User: The target is the ATP-dependent Clp protease adapter protein ClpS.

Target sequence: MTTPVEQERTQAEPVAEEGASADSPWMTLVWNDPVNLMSYVTYVFQKVFGYSKDHATKLMMDVHHKGRAVVSSGAKDKMEADVAKLHAAGLWATMQRSS

Starting minibinder sequence: DEKEEYREAGKKVSKLLRESYQKAADFIEELLEKIKDLLSDDEFFALIKYKNDEFSERILKLYDELEELAKNNPEKEIYFDFALEYKRFEEALQ

Predicted starting complex, target first:
Amino acid sequence: MTTPVEQERTQAEPVAEEGASADSPWMTLVWNDPVNLMSYVTYVFQKVFGYSKDHATKLMMDVHHKGRAVVSSGAKDKMEADVAKLHAAGLWATMQRSS
Amino acid sequence: DEKEEYREAGKKVSKLLRESYQKAADFIEELLEKIKDLLSDDEFFALIKYKNDEFSERILKLYDELEELAKNNPEKEIYFDFALEYKRFEEALQ
Repeated sequence: MTTPVEQERTQAEPVAEEGASADSPWMTLVWNDPVNLMSYVTYVFQKVFGYSKDHATKLMMDVHHKGRAVVSSGAKDKMEADVAKLHAAGLWATMQRSS
Repeated sequence: DEKEEYREAGKKVSKLLRESYQKAADFIEELLEKIKDLLSDDEFFALIKYKNDEFSERILKLYDELEELAKNNPEKEIYFDFALEYKRFEEALQ
């Protein structure tokens, strides 16, 4: 008769942070600018991020009326790529750590 | 004191120009909305980009002209404040 110790449960052992990254999440912001139409900004958000028209419109309204909006968040490399796409579309974009 | 007077005038001119361009943008958006249903989504998005490029080009051209006027009339620093404000924004896009 076999009495297997089939599996050591190591739930008490520390688990390294195996999530997305060791760093805090980053976010990309778009700032209000005087040269782009509101409908164009909405279009860029739909094209770059695949957002619905309603979501892109809400973000554009925040840019226009509040001066800025957080338009995406995630890993640093992803946010760097997002900023580059927004710059290529002619928008004023930056990134920062979320916390 | 004379510099302060020119700087205040430049702020007022800049404000009026931004307000005028906002009114023009609103008019363009109204026209785009009225014709949206006559176009496919792809055609409408292409028109939006075309009108945006036209609108942006006119604004940037005006700022370039104001910067040139400022260079040629250094005693009227009013044009410098306006042109410098936009130039800093343009550099942030880089």

All structures and binding effects here are predictions from modelled interfaces, not measurements.

Is S56D with F89K in the binder predicted to be beneficial, detrimental or neutral?

Advisor: Strongly detrimental, so the starting design remains the parent sequence. Binder S56 hydrogen-bonds to the backbone of target V35, and F89 rests against target D33, P34 and V35. The candidate has no reliable pose, and this pair alone cannot separate the two effects.

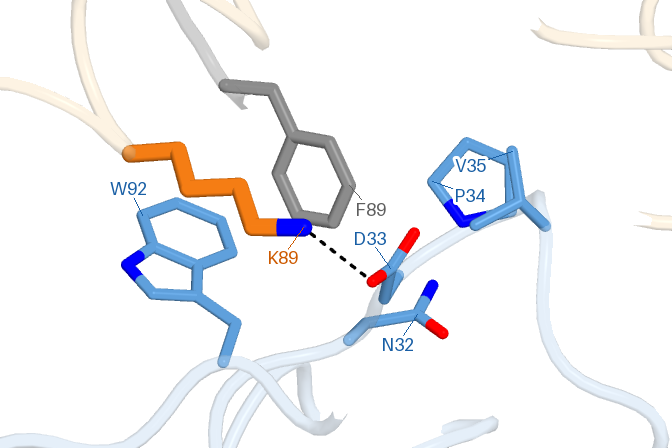
F89K near target D33, P34, V35 and W92, with the old side chain gray, the new one orange and target residues blue. These views use one predicted model apiece and draw its polar contacts as dashes; the text follows the consensus of the predictions, so the two can differ.

User: I only have budget for improved binding. Does F55W with Y86W qualify?

Advisor: It doesn't; predicted binding goes down. Binder F55 lies against target V35 and L37, while Y86 has no steady contact. The tryptophans may be too bulky, but the candidate's placement is uncertain.

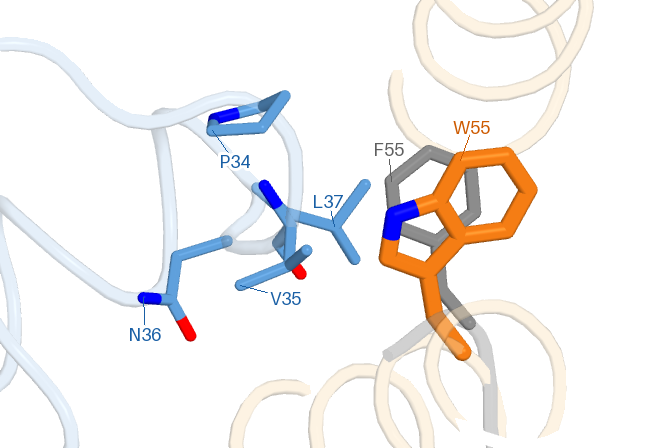
F55W overlaid on the parent pose, near target V35 and L37.

User: Would you expect F89K alone to destabilise the complex?

Advisor: No, it is predicted to be much more stable, and this becomes the parent sequence. Binder residue 89 leaves target D33, P34 and V35 for W92, whose ring may suit lysine's long, positively tipped chain. The binder shifts: its A92 loses target W92, but its L60, Y86 and L93 gain target V35, W92 and W31, respectively. This implicates S56D in the first candidate's decline.

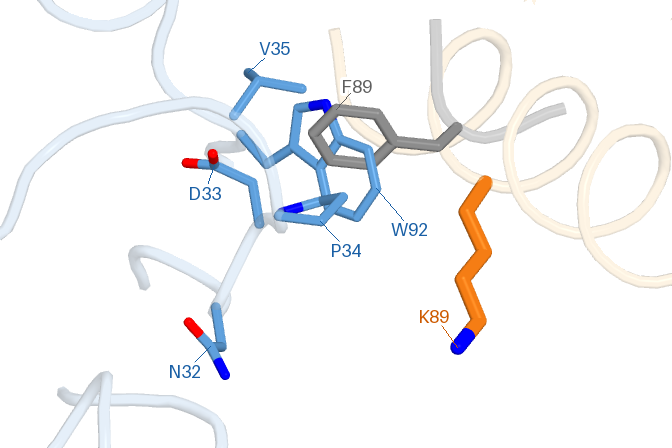
F89K near target D33, P34, V35 and W92.

User: Describe the change in predicted affinity from I48L.

Advisor: It holds steady, so I48 stays. Leucine keeps isoleucine's contacts with target S39 and Y40 and adds Y43, with no evident benefit.

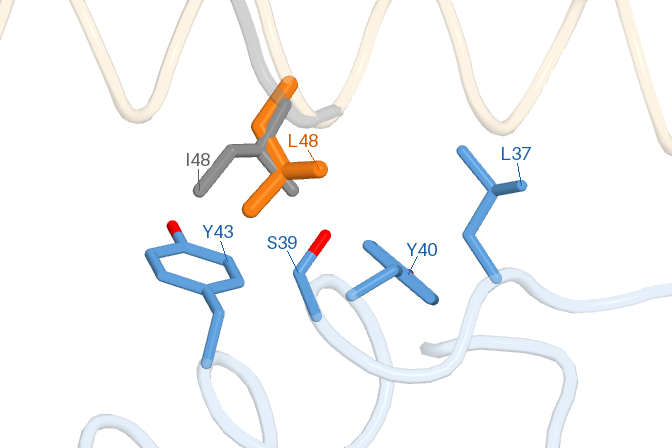
I48L beside target S39, Y40 and Y43.

User: What does E29D do to the strength of the complex?

Advisor: Nothing notable is predicted, and E29 stays. Aspartate loses packing against target S39 but keeps the hydrogen bonds to its side chain and to the M38 and S39 backbone, suggesting that the carboxylate matters more than length.

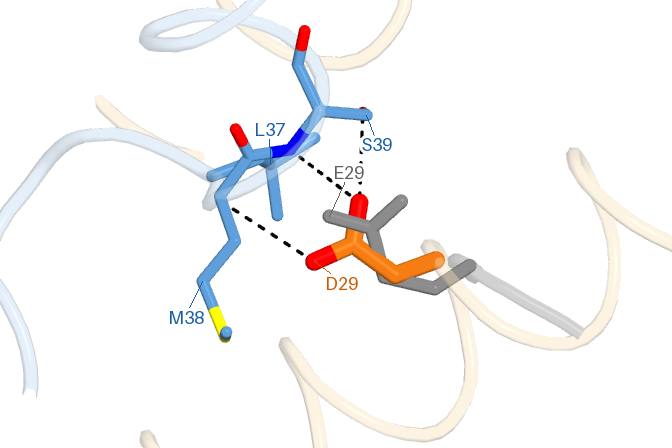
E29D beside target M38 and S39.

User: Imagine the parent sequence with F45D and L93F. How would its affinity compare?

Advisor: Predicted affinity is far lower. Binder F45 meets target Y43, and L93 sits against target W31 and W92. Aspartate removes an aromatic surface and phenylalanine may crowd the tryptophans, but without a dependable pose, either explanation is tentative.

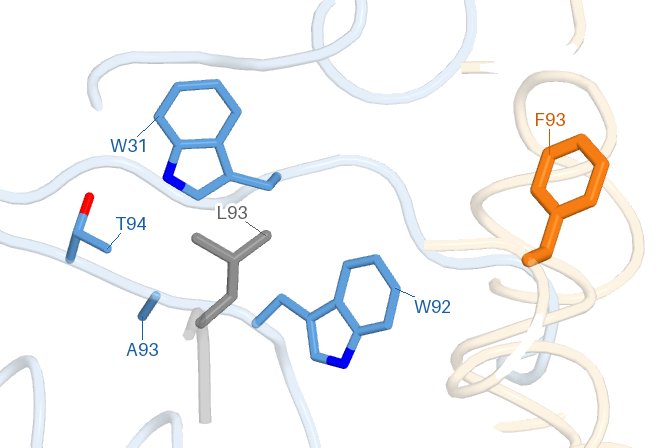
L93F overlaid on the parent pose, near target W31 and W92.

User: Choose a label for E29P with I59V: beneficial, detrimental or neutral.

Advisor: Strongly detrimental in the prediction, with no settled binding mode. Binder I59 touches target V35, and E29 hydrogen-bonds to target M38 and S39. Proline cannot supply those bonds and may distort the binder's first helix.

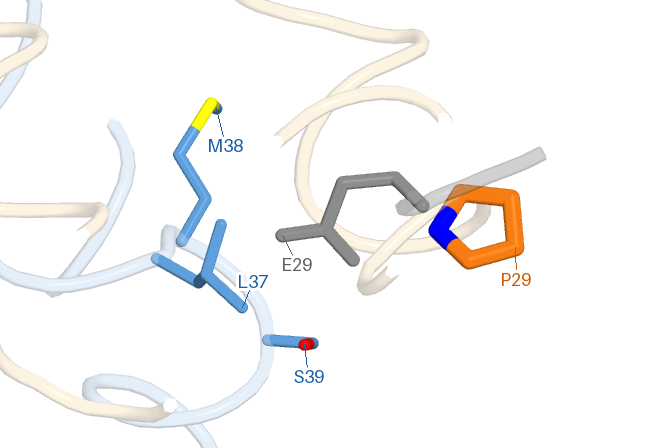
E29P overlaid on the parent pose, near target M38 and S39.

User: Does I48A with N52A earn a place in my budget?

Advisor: It doesn't; predicted binding drops sharply. Binder I48 contacts target S39 and Y40, while N52 hydrogen-bonds to target N36 and the L37 backbone. Alanines probably forfeit both roles, though no trustworthy pose emerges.

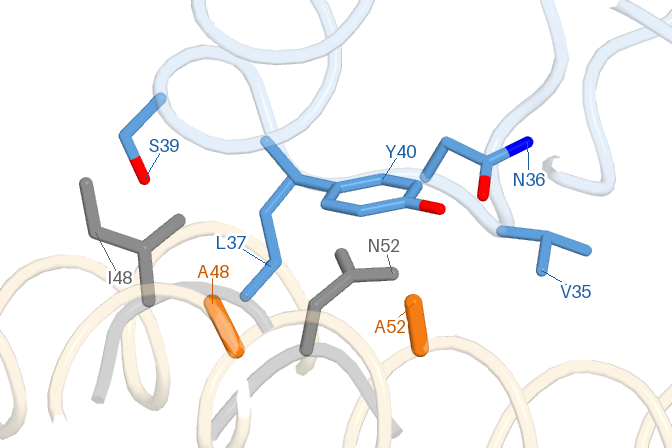
I48A and N52A near target N36, L37, S39 and Y40.

User: Would you expect I48Q to destabilise the complex?

Advisor: Yes, substantial destabilisation is predicted. Glutamine trades target S39 and Y40 for Y43, the pose moves, and binder E29 loses its bonds to the target backbone. Since leucine is tolerated, this position seems to need a hydrophobic side chain.

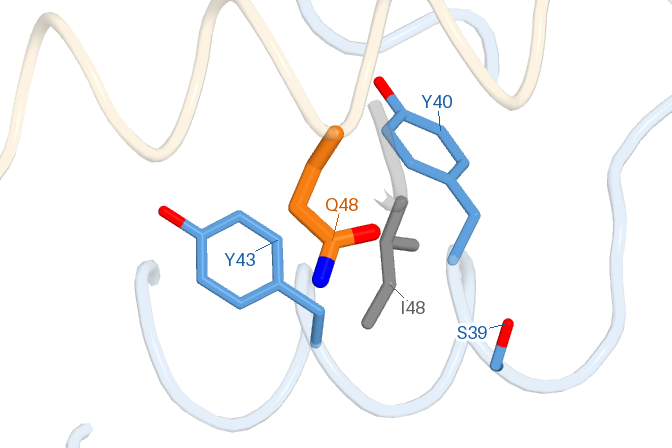
I48Q beside target S39, Y40 and Y43.

User: How does predicted affinity change with I59V and L60S?

Advisor: It rises, and both join the parent sequence. Valine keeps isoleucine's contact with target V35, whereas serine largely gives up leucine's. These contacts don't explain the gain, and neither substitution can take sole credit. Valine's acceptability here does make E29P the likelier problem in the earlier pair.

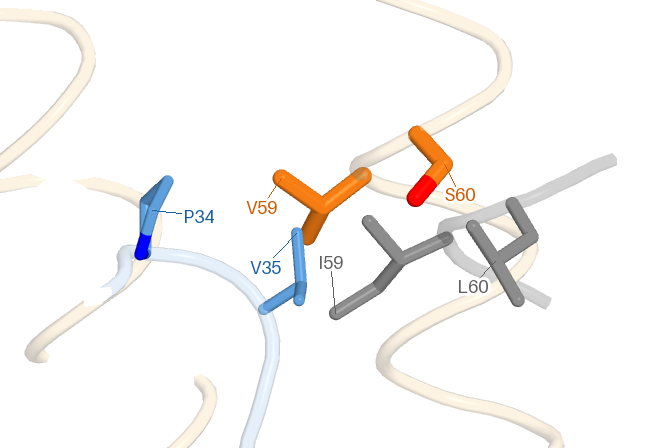
I59V and L60S near target P34 and V35.

User: What do K51R and F55L do to the complex's strength?

Advisor: They greatly weaken it in the model. Binder residue 51 only grazes target L37 either way, while residue 55 keeps L37 but loses V35. The pose shifts, separating binder I28 from target L37 and loosening binder N52 against target N36. Losing the aromatic ring is a plausible cause, though it is not isolated.

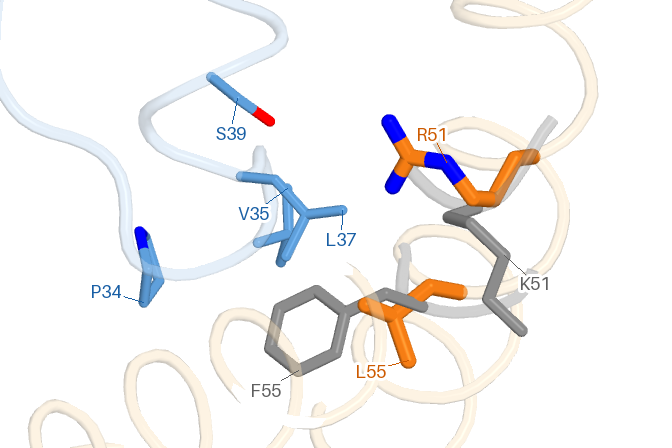
K51R and F55L near target V35 and L37.

User: Suppose only L93K differs from the parent sequence. How does affinity compare?

Advisor: It is predicted to be much lower. Leucine contacts target W31 and W92, and its backbone hydrogen-bonds with target H87 and A93. Lysine keeps W92 but exchanges the rest for G90 and L91, and binder Q94 also loses its bond to H87. A new hydrogen bond to the G90 backbone apparently cannot replace that hydrophobic anchoring.

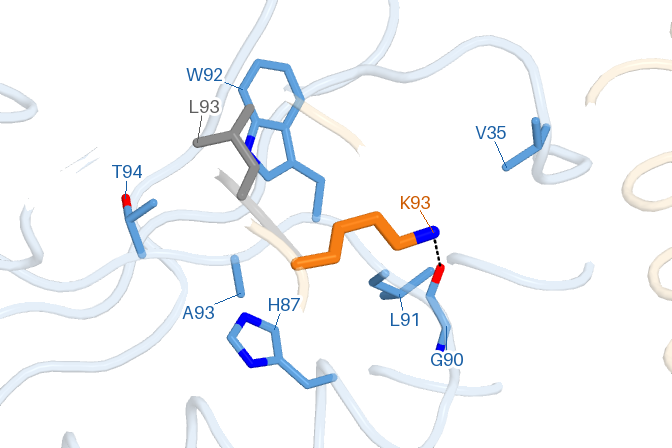
L93K among target W31, H87, G90, L91 and W92.

User: Is Y21I with E90K beneficial, detrimental or neutral?

Advisor: Beneficial in the prediction, so both enter the parent sequence. Binder residue 21 goes from no steady contact to brushing target P34. K90 settles against target W92, which glutamate hardly reaches, and binder S56 regains its bond to the target V35 backbone. A cation near the ring may help, but the individual contributions are unresolved.

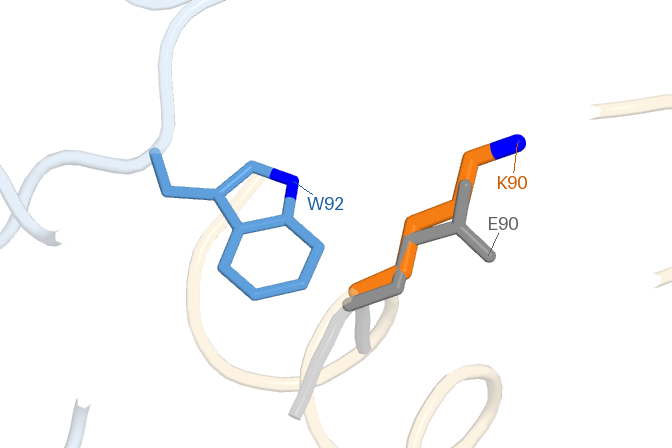
E90K beside target W92.

User: Does N52Y qualify as a binding improvement?

Advisor: It doesn't; predicted binding falls steeply. Tyrosine reaches target V35 and the G90 backbone but sacrifices asparagine's hydrogen bonds to N36 and L37. Binder F55 loses target L37, and binder S56 and Y86 lose interactions with V35. A compact polar side chain seems to fit this loop better.

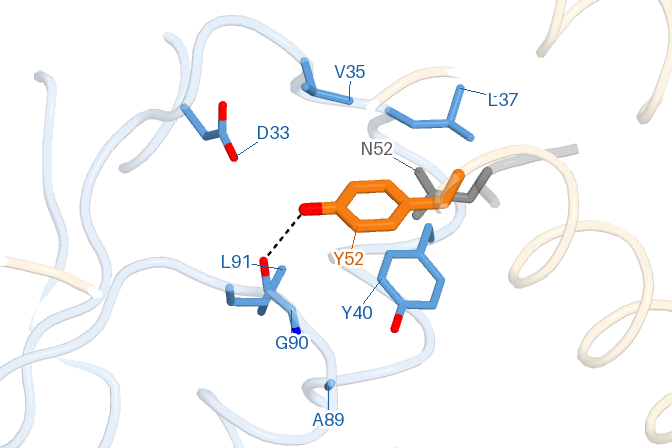
N52Y among target V35, L37, Y40 and G90.

User: Would A25D destabilise the complex?

Advisor: No, predicted stability is about the same, so A25 stays. Alanine skims target L37, whereas aspartate contacts L37 and M38 and hydrogen-bonds to the M38 backbone. Binder Q22 also gains a bond to target H64. The cost of partly burying a charge may cancel these gains.

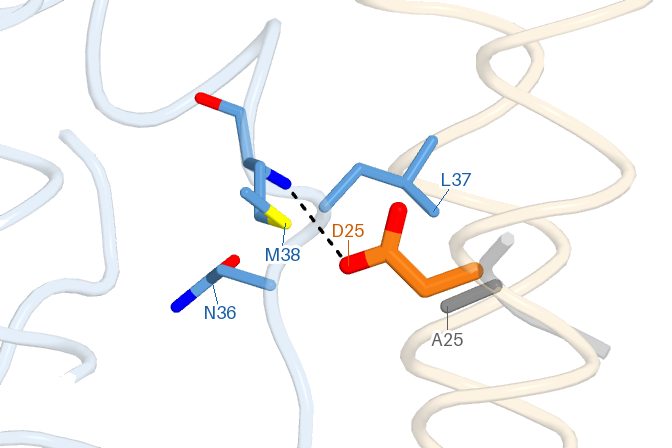
A25D beside target L37 and M38.

User: Describe the effect of A25W with Y86L on predicted affinity.

Advisor: It falls sharply, and the candidate cannot be placed reliably. Binder A25 is at the fringe of target L37, while Y86 now spans target P34, V35 and W92. Tryptophan may crowd the interface, leucine may cover too little, or both.

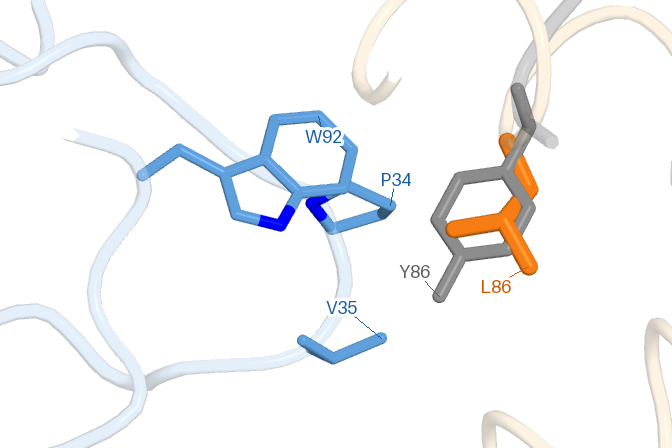
Y86L near target P34, V35 and W92.

User: What do N52P and S56N do to the strength of the complex?

Advisor: They are predicted to weaken it severely, leaving no convincing pose. Binder N52 and S56 together hydrogen-bond to target V35, N36 and L37. Proline removes an amide and may kink the second helix, while asparagine may not fit serine's space.

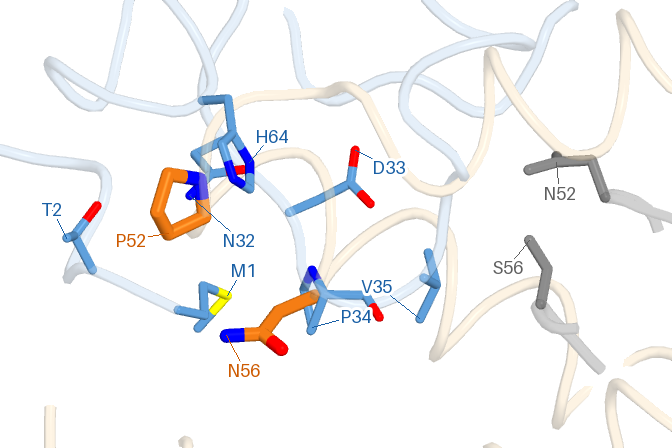
N52P and S56N overlaid on the parent pose, with target D33, P34 and V35.

User: Imagine a candidate with just K51L. How would its affinity compare?

Advisor: Predicted affinity is comparable, so K51 stays. Both side chains scarcely reach target L37. Binder S56 loses its bond to the target V35 backbone without an evident penalty.

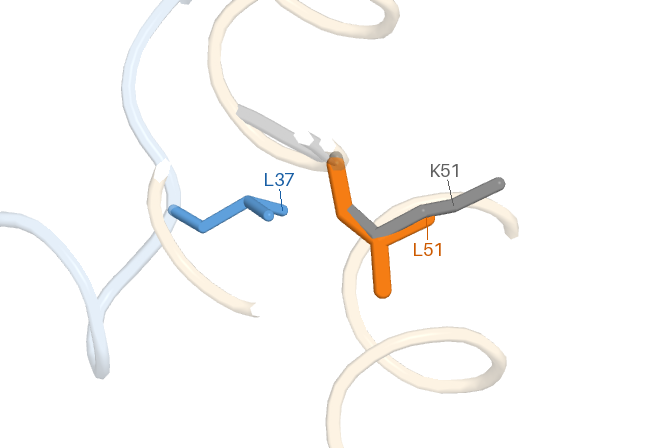
K51L beside target L37.

User: Which design ranks highest, and what does ClpS want from a binder?

Advisor: The best carries Y21I, I59V, L60S, F89K and E90K. It has a confidently modelled interface and is predicted to bind far better than the start.

Its sequence is: DEKEEYREAGKKVSKLLRESIQKAADFIEELLEKIKDLLSDDEFFALIKYKNDEFSERVSKLYDELEELAKNNPEKEIYFDFALEYKRKKEALQ

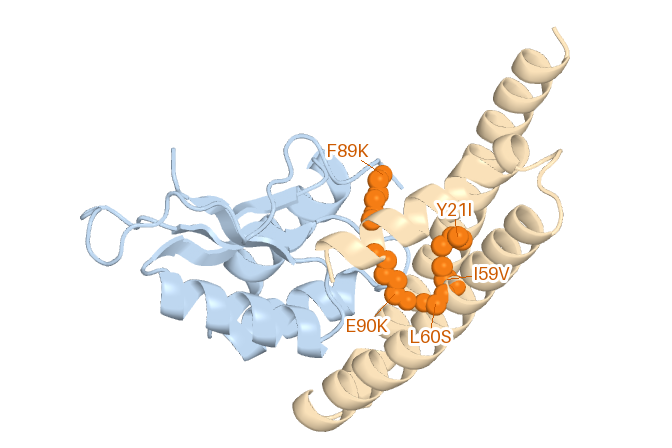
The final complex, with the target pale blue, the binder pale orange and side chains that differ from the start as orange spheres.

The predictions favor compact hydrogen-bonding side chains along target V35 to S39: asparagine at binder position 52, serine at 56 and either acidic residue at 29. Hydrophobic packing surrounds them, with isoleucine or leucine at 48 against target Y40 and valine at 59 against V35. Binder F45, F55 and Y86 look worth keeping, although that evidence comes only from paired substitutions.

Around target W92, the predictions favor lysine at binder position 89, possibly another at 90, and leucine at 93, which also reaches target W31. They disfavor glutamine at 48, tyrosine at 52 and lysine at 93, and probably aspartate at 56 and prolines within the contacting helices.